# Editing an antibody against a bacterial ferredoxin

The surface this antibody covered was a patchwork of loops and short helices, dotted with acidic side chains. It belonged to a (2Fe-2S) ferredoxin from Pseudomonadota.

Target sequence: MVVETTINPDGTDTMPHITFIDFEGTQRTVDANVGDTLMEAATSNDIPGIDADCGGACACATCHVYIDSNWQDEVGAAEDLETEMLEVAEEVKSNSRLSCQVVVTDSMDGLVVTTPESQY

Starting antibody Fv: VH: EVQLVESGGGLVQPGGSLRLSCAASGFTLSSYYMHWVRQAPGKGLEWVASIRSSSSYISYADSVKGRFTISADTSKNTAYLQMNSLRAEDTAVYYCARMQYFPSSSTGLLGNYFAYWGQGTLVTVSS VL: DIQMTQSPSSLSASVGDRVTITCRASQSIFFFVAWYQQKPGKAPKLLIYSASNLLSGVPSRFSGSRSGTDFTLTISSLQPEDFATYYCQQIFSASPTFGQGTKVEIK

Predicted structure:
């Protein structure tokens, strides 16, 4: 039996509201499940600009997003290996993350995320 | 406790159809990536299809596209594999599996791996 | 598709032997490799994730490593319960692929 779990997207009582802003400035706010990745929140709500529902794969470069500057301390920056993966993405910035690497927490209510113009 | 139970396997003639079921308990099936993986007798593992109902995600291996359909019924917490136009090479034990995210302290990256498996159901396609 | 070329296809070993199984990916897949153990008539069981991380409850005689696109599963001192077939798998792409498997048999 596999007992080591650190991410559990079971049904929780908390649903943070996350706002995705596309390249043209259109804002879309979704209810996310704590324990999902940011990519899963986006794809479950048909957010444009995150094209890579990669079947749960963790390395498709098409899940690149920018974390709003007011949220950097809460979300954190990409670490060394995530930074290597980002090297193939377009227009990487200091606030770039792979959305499949960001786990939604209840402290992320109000999170603002921007999608790039293109993912490659 | 996470459990997956496959059913619906059996003997079928080439060109025939079968529907496999994967009954899940201990978790909400629609929230996870669910997979069918098959293993021909004496052979290795082959990924077949994937579904995540909450994001409307579905994908298939090239070997089964157009013949197999993966689906889920959230009210029954069950995934299905409808297999049509069956061929002898589709003979296999069919497993369902659920992904689980694991963080790695050595890499700092999340990965999603096939952590939970059912015990499989045998499909035999034979004249 | 990303190919995982696993070798050897089979090996014979005695209890206490050190066993090494390798997989080579056809392209860079970073650390997104799992190793599975499968006994006859049973489903595969996850042993190692992210190339080198042991699942809780897996004995410490199992280890995994990466060098570029080469991945290795090592059993430092083979035990009777370790006679099984082992598979590597990449989960880098949306079409996850397995190695061909390595059957470890008692000598």
């Amino acid at each position: 039996m596999v007992v080591e779990t650190t991410i559990n997207p079971d049904g929780t009582d908390t649903m943070p509201h996350i706002t995705f802003i596309d390249f043209e400035g259109t804002q879309r706010t979704v209810d996310a499940n704590v324990g999902d990745t940011l990519m899963e929140a986006a794809t479950s709500n048909d957010i444009p600009g995150i094209d890579a529902d990669c079947g749960g794969a963790c390395a498709c470069a098409t899940c690149h997003v920018y974390i709003d500057s007011n949220w950097q301390d809460e979300v954190g920056a990409a670490e060394d290996l995530e930074t290597e993966m980002l090297e193939v993405a377009e227009e990487v910035k200091s606030n770039s993350r792979l959305s499949c690497q960001v786990v939604v927490t209840d402290s992320m209510d109000g999170l603002v995320v921007t999608t790039p113009e293109s993912q490659y | 406790e996470v459990q997956l139970v496959e059913s619906g396997g059996g003997l079928v003639q080439p060109g025939g159809s079968l529907r496999l079921s994967c009954a899940a308990s201990g978790f909400t099936l629609s929230s996870y990536y669910m997979h069918w993986v098959r293993q021909a007798p004496g052979k290795g593992l082959e990924w077949v299809a994937s579904i995540r109902s909450s994001s409307s995600y579905i994908s298939y291996a090239d070997s089964v596209k157009g013949r197999f359909t993966i689906s889920a019924d959230t009210s029954k917490n069950t995934a299905y594999l409808q297999m049509n136009s069956l061929r002898a090479e589709d003979t296999a034990v069919y497993y369902c599996a659920r992904m689980q995210y694991f963080p790695s302290s050595s890499t700092g990256l999340l990965g999603n791996y096939f952590a939970y498996w059912g015990q499989g159901t045998l499909v035999t396609v034979s004249s | 598709d990303i190919q995982m070329t696993q070798s050897p296809s089979s090996l014979s070993a005695s209890v206490g032997d050190r066993v090494t199984i390798t997989c080579r990916a056809s392209q860079s897949i970073f650390f997104f490799v799992a190793w599975y153990q499968q006994k006859p008539g049973k489903a595969p069981k996850l042993l190692i994730y992210s190339a080198s991380n042991l699942l809780s409850g897996v004995p410490s005689r199992f280890s995994g490593s990466r060098s570029g696109t080469d991945f290795t599963l090592t059993i430092s001192s083979l035990q009777p319960e370790d006679f099984a077939t082992y598979y590597c798998q990449q989960i880098f792409s949306a079409s996850p692929t397995f190695g061909q498997g390595t059957k470890v048999e008692i000598k």

All structures and binding effects here are predictions, however plausible, and none was measured. Antibody residues are marked HC (heavy chain) or LC (light chain) and numbered sequentially along each chain; unmarked residues belong to the target. Each trial edited the baseline, the best design up to that point.

## Trial 1

HC Tyr57Asn and LC Ala94Met replaced residues resting on Asp53/Gly55 and Cys54, respectively, while HC Tyr116Phe and LC Ile91Ser changed marginal contacts. Predicted binding was severely impaired. No reliable pose emerged, leaving the responsible edit unclear.

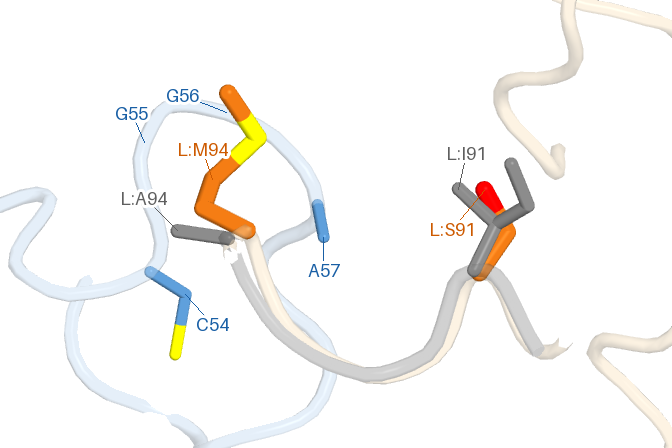
LC Ala94Met and Ile91Ser by Cys54 through Ala57, with old side chains gray, new ones orange and target residues blue. Only one of the repeated predictions is pictured each time, with dashes for its possible hydrogen bonds; the text counts only contacts that most of the models share.

## Trial 2

HC Tyr33Val and Ser55Glu replaced two hydrogen-bond partners of Asp53; the tyrosine also covered Gly55 and Gly56. Relative to the baseline, modelled binding deteriorated sharply. The antibody found no convincing placement. Valine probably could not fill the ring's space, and glutamate may have repelled Asp53.

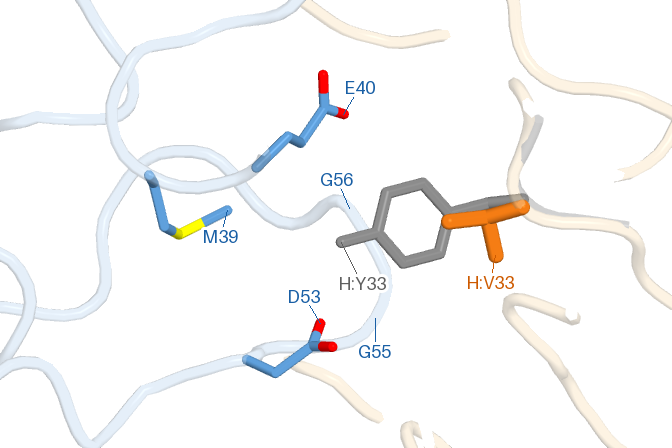
HC Tyr33Val, laid onto the baseline pose, near Glu40, Asp53, Gly55 and Gly56.

## Trial 3

HC Tyr32Phe and Ser54Thr altered residues that grazed Asn8 through Asp10 and Ser44, respectively. The prediction showed no real change from the baseline. The phenylalanine made no lasting contact and the threonine only brushed Thr43 and Ser44, so little seemed at stake.

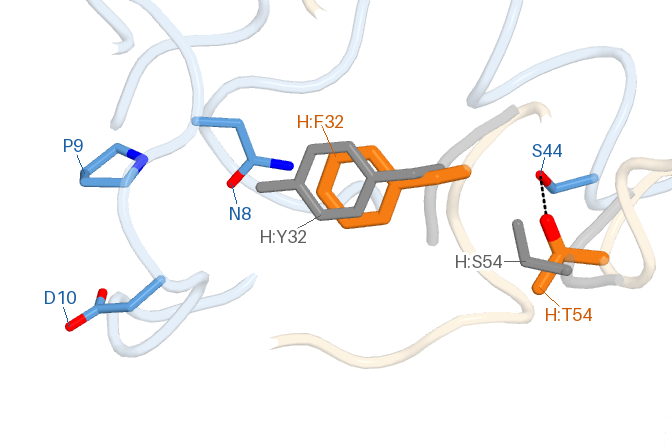
HC Tyr32Phe and Ser54Thr with Asn8, Pro9, Asp10 and Ser44.

## Trial 4

HC Tyr57Arg replaced the ring on Asp53 and Gly55, and LC Phe31Val shrank a contact with Leu81. The variant was predicted to bind on par with the baseline. The arginine hydrogen-bonded to the backbone of Asp51 and Ala52, perhaps offsetting two bonds lost to Asp53, and the valine still reached Leu81.

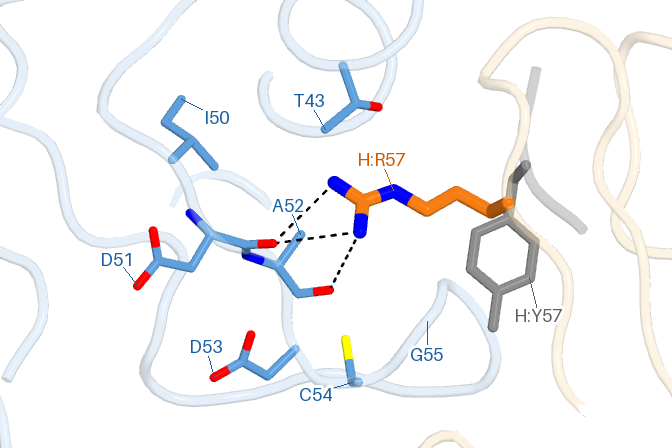
HC Tyr57Arg alongside Ile50 through Gly55.

## Trial 5

HC Tyr33Ser removed the ring over Asp53, Gly55 and Gly56, and HC Tyr116Gln changed a faint contact with Thr5. The edits greatly reduced predicted binding. No dependable pose was found. Glycines leave backbone exposed for a flat ring to lie on, and serine, like valine, was probably too small to substitute.

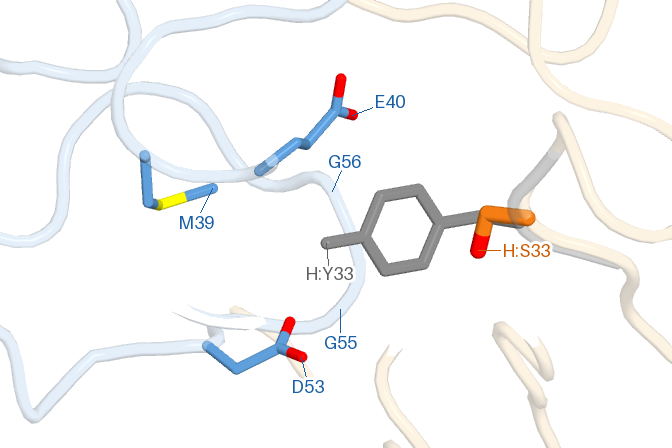
HC Tyr33Ser, superimposed on the baseline pose, near Glu40, Asp53, Gly55 and Gly56.

## Trial 6

HC Tyr32Phe, at the edge of Asn8 through Asp10, was paired with HC Phe102Met, which replaced a ring against Val2. The antibody was expected to bind about the same. Neither new side chain held a contact, suggesting that the Val2 interaction was dispensable.

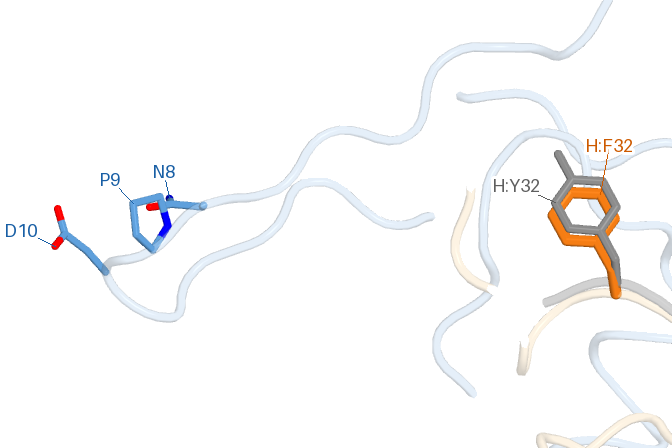
HC Tyr32Phe beside Asn8, Pro9 and Asp10.

## Trial 7

HC Ser54Met and Pro103Arg changed residues that only skimmed Ser44 and Thr6, respectively. Predicted binding improved greatly, and both edits entered the baseline.

The methionine stayed peripheral, but the arginine lay against Thr5 and formed a backbone-to-backbone hydrogen bond with it. HC Tyr101 gained a similar bond to Ile7, and HC Gln100 bonded to Asn8. Proline lacks a backbone NH, so replacing it may have helped the HC CDR3 loop pair with this stretch, although neither edit was tested alone.

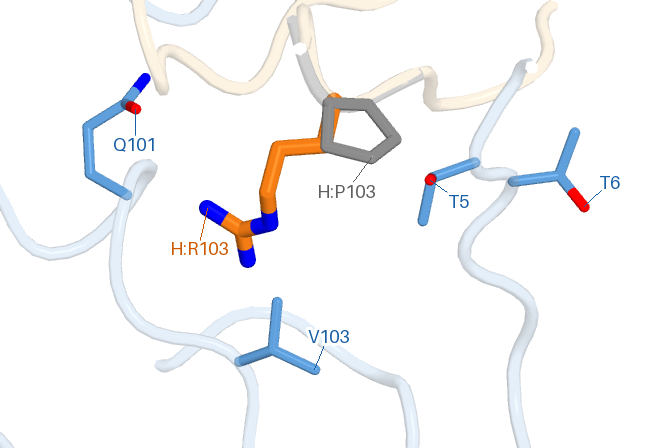
HC Pro103Arg with Thr5, Thr6, Gln101 and Val103.

## Trial 8

HC Phe102Ala, HC Thr107Ile and LC Phe92Tyr altered contacts with Thr6, Leu81 and Ala59, respectively; HC Ser105Gly changed a residue with no stable partner. Against the baseline, modelled binding fell steeply. No credible pose remained. Losing a ring and adding a flexible glycine might have loosened HC CDR3, but the edits could not be separated.

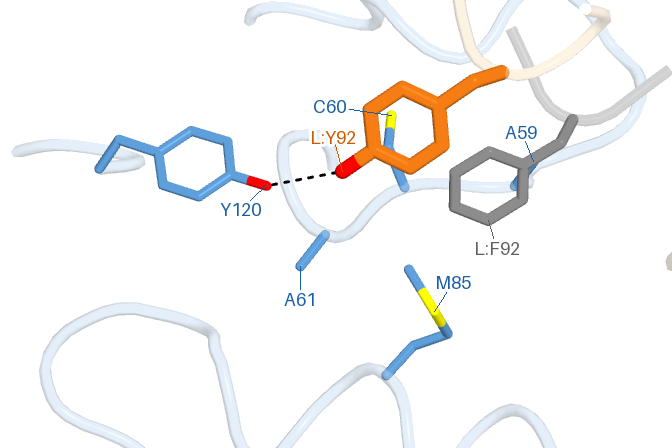
LC Phe92Tyr near Ala59, Cys60, Ala61 and Met85.

## Trial 9

HC Tyr101Arg replaced a ring that touched Ile7, Thr37 and Cys58 and hydrogen-bonded to Glu40. LC Asn53Ser lay off the interface. The computed result was essentially unchanged from the baseline.

The arginine kept the backbone bond to Ile7, formed a salt bridge with Glu40 and bonded to the Gly35 backbone, while HC Tyr33 switched from Asp53 to Glu40. The new polar contacts may simply have balanced the lost packing.

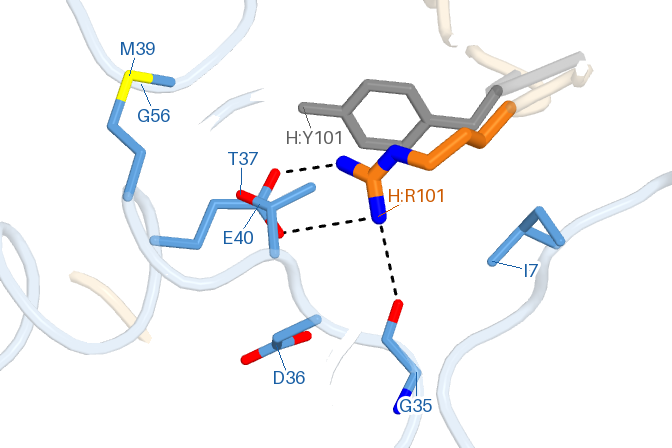
HC Tyr101Arg among Ile7, Gly35, Thr37 and Glu40.

## Trial 10

HC Tyr57His changed the ring over Asp53 through Gly55. HC Leu110Thr shortened a residue that rested on Ile7 and bonded through its backbone to Gln101. The variant was predicted to be far inferior to the baseline. It had no well-defined pose; either smaller, more polar side chain could have left a gap.

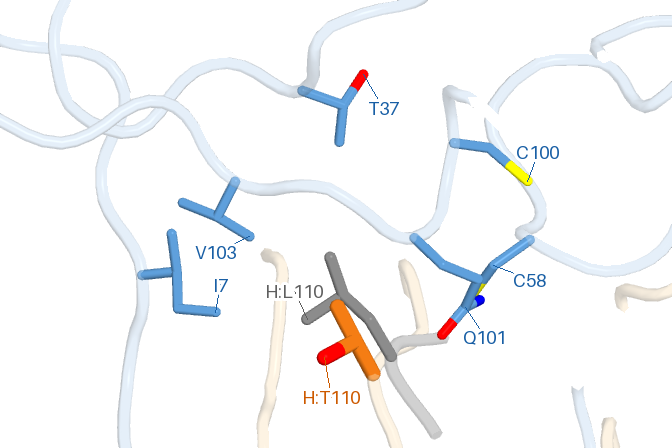
HC Leu110Thr near Ile7, Cys100, Gln101 and Val103.

## Trial 11

LC Tyr49Glu replaced a framework residue grazing Glu4 and Thr5, and LC Ile91Leu altered a light touch on Ala57. Together they cut predicted binding sharply.

The glutamate made no stable contact, the leucine still grazed Ala57, and HC Tyr32 lost the hold it had gained on Asn8 and Pro9. Repulsion from Glu4 was one possibility, though the contacts did not settle the cause.

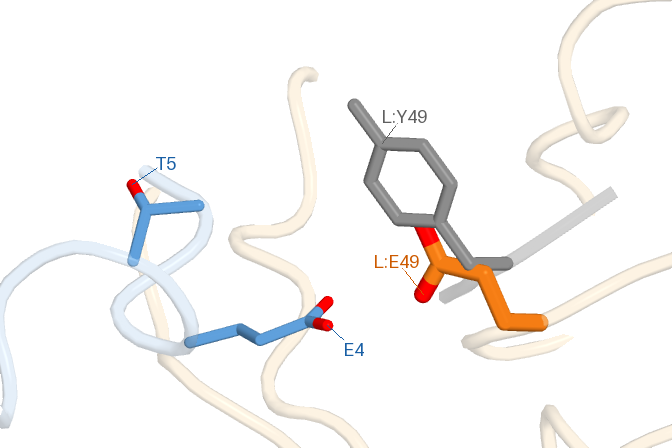
LC Tyr49Glu opposite Glu4 and Thr5.

## Trial 12

HC Tyr101Arg and Arg103Pro changed the residues backbone-paired with Ile7 and Thr5. LC Phe31Asn and Tyr49Phe altered the Leu81 contact and the faint one with Glu4 and Thr5. The antibody was expected to bind much like the baseline.

Both backbone bonds disappeared, while the new arginine bridged to Glu40 and HC Leu109 and Leu110 settled against Gln101. These gains may have compensated, but the result cautioned against crediting trial 7 to proline removal alone.

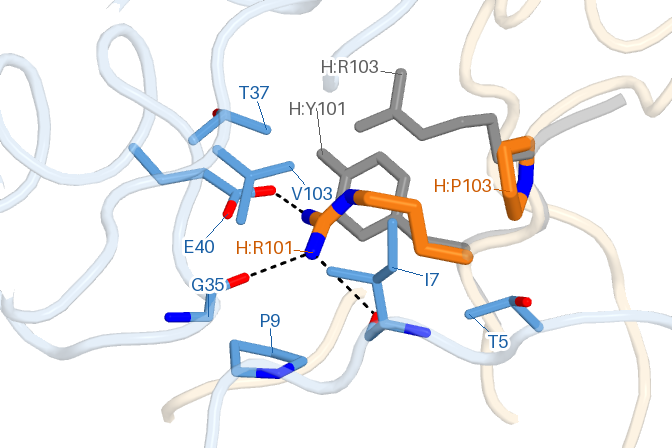
HC Tyr101Arg and Arg103Pro with Thr5, Ile7, Gly35, Thr37 and Glu40.

## Trial 13

HC Tyr101Arg again replaced the ring by Ile7 and Glu40, and HC Asn112Asp changed a residue bonded to the Gly56 backbone. HC Ser105Val and LC Ile91Asn altered a noncontacting residue and one skimming Ala57. Predicted binding improved, and all four edits were carried forward.

The arginine combined the Ile7 backbone bond with the Glu40 salt bridge, and HC Tyr33 also bonded to Glu40. The valine brushed Val3 and Glu4, the aspartate only grazed Gly56, and the asparagine stayed marginal. Since the arginine had appeared in two neutral variants, the gain probably depended on its companions.

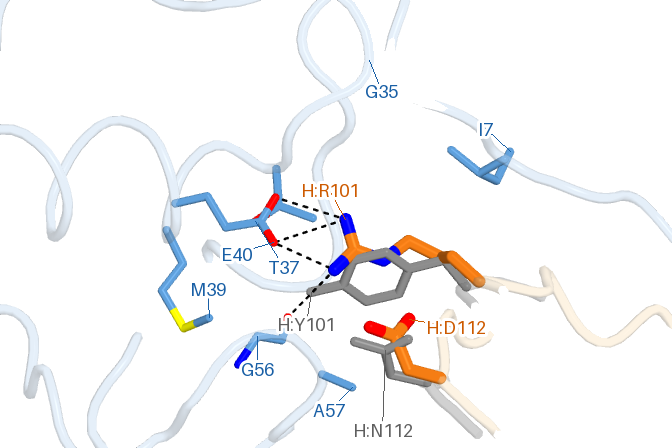
HC Tyr101Arg and Asn112Asp near Ile7, Glu40, Gly56 and Ala57.

## Trial 14

HC Arg103Leu changed the backbone partner of Thr5, and HC Leu109Pro replaced a side chain nestled among Leu81, Glu82, Met85 and Gln101. Modelled binding deteriorated badly relative to the baseline.

The pose shifted and the backbone pairing slipped by two residues, with HC Leu103 bonding to Val3 and HC Arg101 to Thr5. Of its predecessor's contacts, the proline kept only Gln101, so the loop had probably lost a hydrophobic anchor.

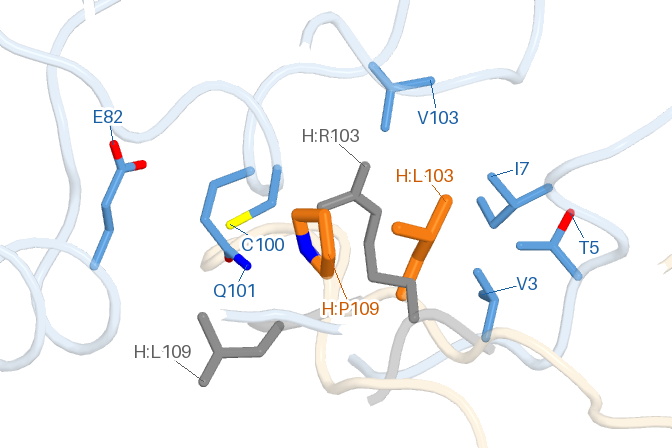
HC Leu109Pro and Arg103Leu with Val3, Thr5, Glu82, Gln101 and Val103.

## Trial 15

LC Leu54Gln changed a residue just touching Glu4, and LC Phe92Arg replaced the ring on Ala59. The prediction showed little difference from the baseline. The glutamine made no lasting contact, while the arginine lay against Ala59 and bonded to its backbone, apparently standing in for the ring.

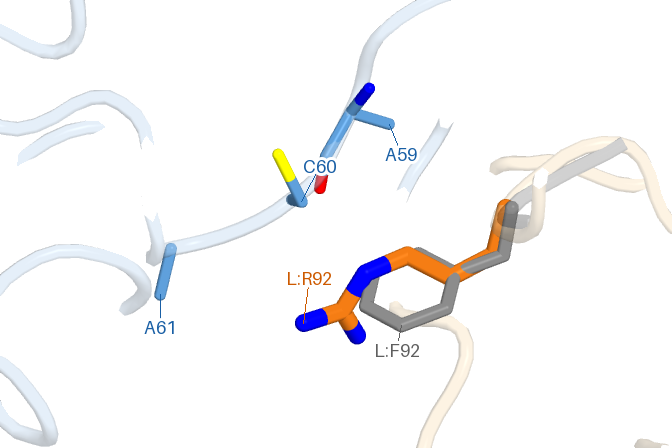
LC Phe92Arg beside Ala59, Cys60 and Ala61.

## Trial 16

HC Tyr33Trp enlarged the ring that bonded to Glu40 and covered Gly56, while HC Arg98Lys altered a slight contact with Asn8. The variant was predicted to be inferior to the baseline. Tryptophan kept the Glu40 bond and covered both Gly55 and Gly56, whereas lysine lost touch with Asn8. These modest changes did not clearly explain the decline.

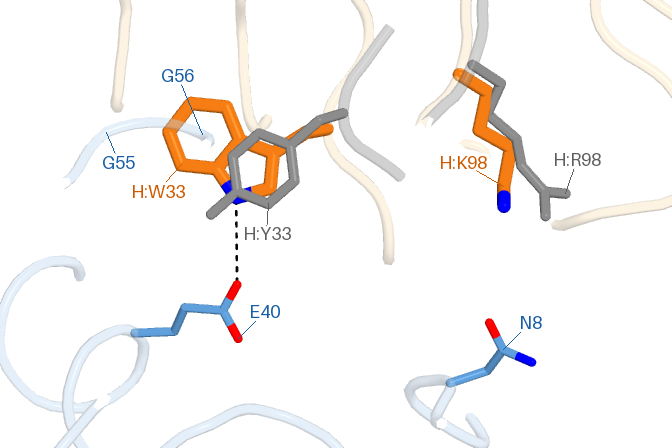
HC Tyr33Trp and Arg98Lys with Asn8, Glu40, Gly55 and Gly56.

## Trial 17

LC Phe31Ala removed the ring against Leu81, and LC Asn53Ser changed a residue without a target partner. The pair boosted predicted binding, and both were kept.

The alanine only grazed Leu81 and the serine remained uninvolved. Elsewhere, HC Arg101 and Arg103 gained bonds to the backbones of Gly35 and Gln101, respectively, though the latter arginine also approached the like-charged Arg97. Removing bulk may have let HC CDR3 settle differently.

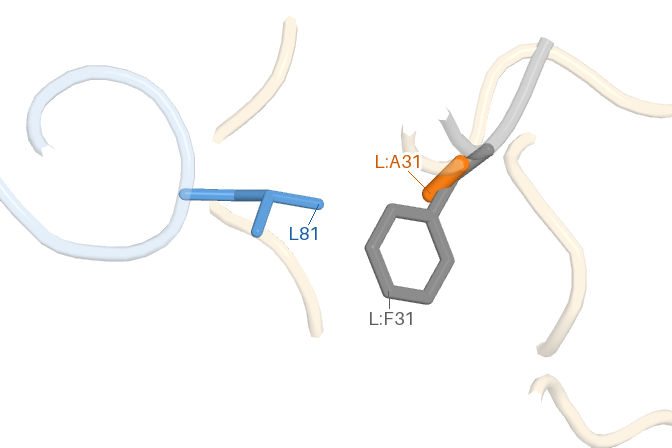
LC Phe31Ala next to Leu81.

## What the predictions favored

The best design came from trial 17 and was predicted to bind far better than the start. It carried HC Ser54Met, Tyr101Arg, Pro103Arg, Ser105Val and Asn112Asp, plus LC Phe31Ala, Asn53Ser and Ile91Asn.

Final sequence: VH: EVQLVESGGGLVQPGGSLRLSCAASGFTLSSYYMHWVRQAPGKGLEWVASIRSMSSYISYADSVKGRFTISADTSKNTAYLQMNSLRAEDTAVYYCARMQRFRSVSTGLLGDYFAYWGQGTLVTVSS VL: DIQMTQSPSSLSASVGDRVTITCRASQSIFAFVAWYQQKPGKAPKLLIYSASSLLSGVPSRFSGSRSGTDFTLTISSLQPEDFATYYCQQNFSASPTFGQGTKVEIK

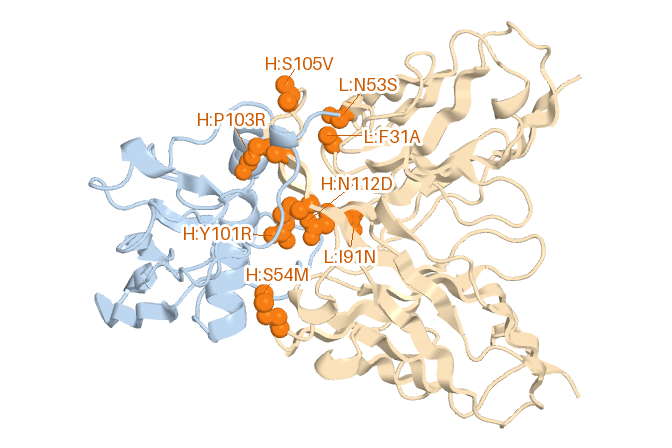
The final complex, with the target pale blue, the antibody pale orange and side chains that differ from the start as orange spheres.

The predictions favored positive and hydrogen-bonding side chains around Glu40: arginines at HC 52 and 101, with HC Arg52 also reaching Asp36, and tyrosine at HC 33, covering Gly56. Along Thr5 through Pro9, the best design paired backbones through HC 101 and 103, supported by HC Gln100 and Tyr32.

Hydrophobic contacts completed the modelled interface, with leucines at HC 109 and 110 against Leu81 and Val103, and phenylalanines at LC 30 and 32 against Met85. Tyrosine or arginine suited HC 57, phenylalanine or arginine suited LC 92, and LC 31 needed no ring.

The changes to avoid, with the caveat that each came with other edits, were replacing HC Tyr33, shortening HC 57 or 110, putting proline at HC 109, and placing glutamate near Asp53 or Glu4.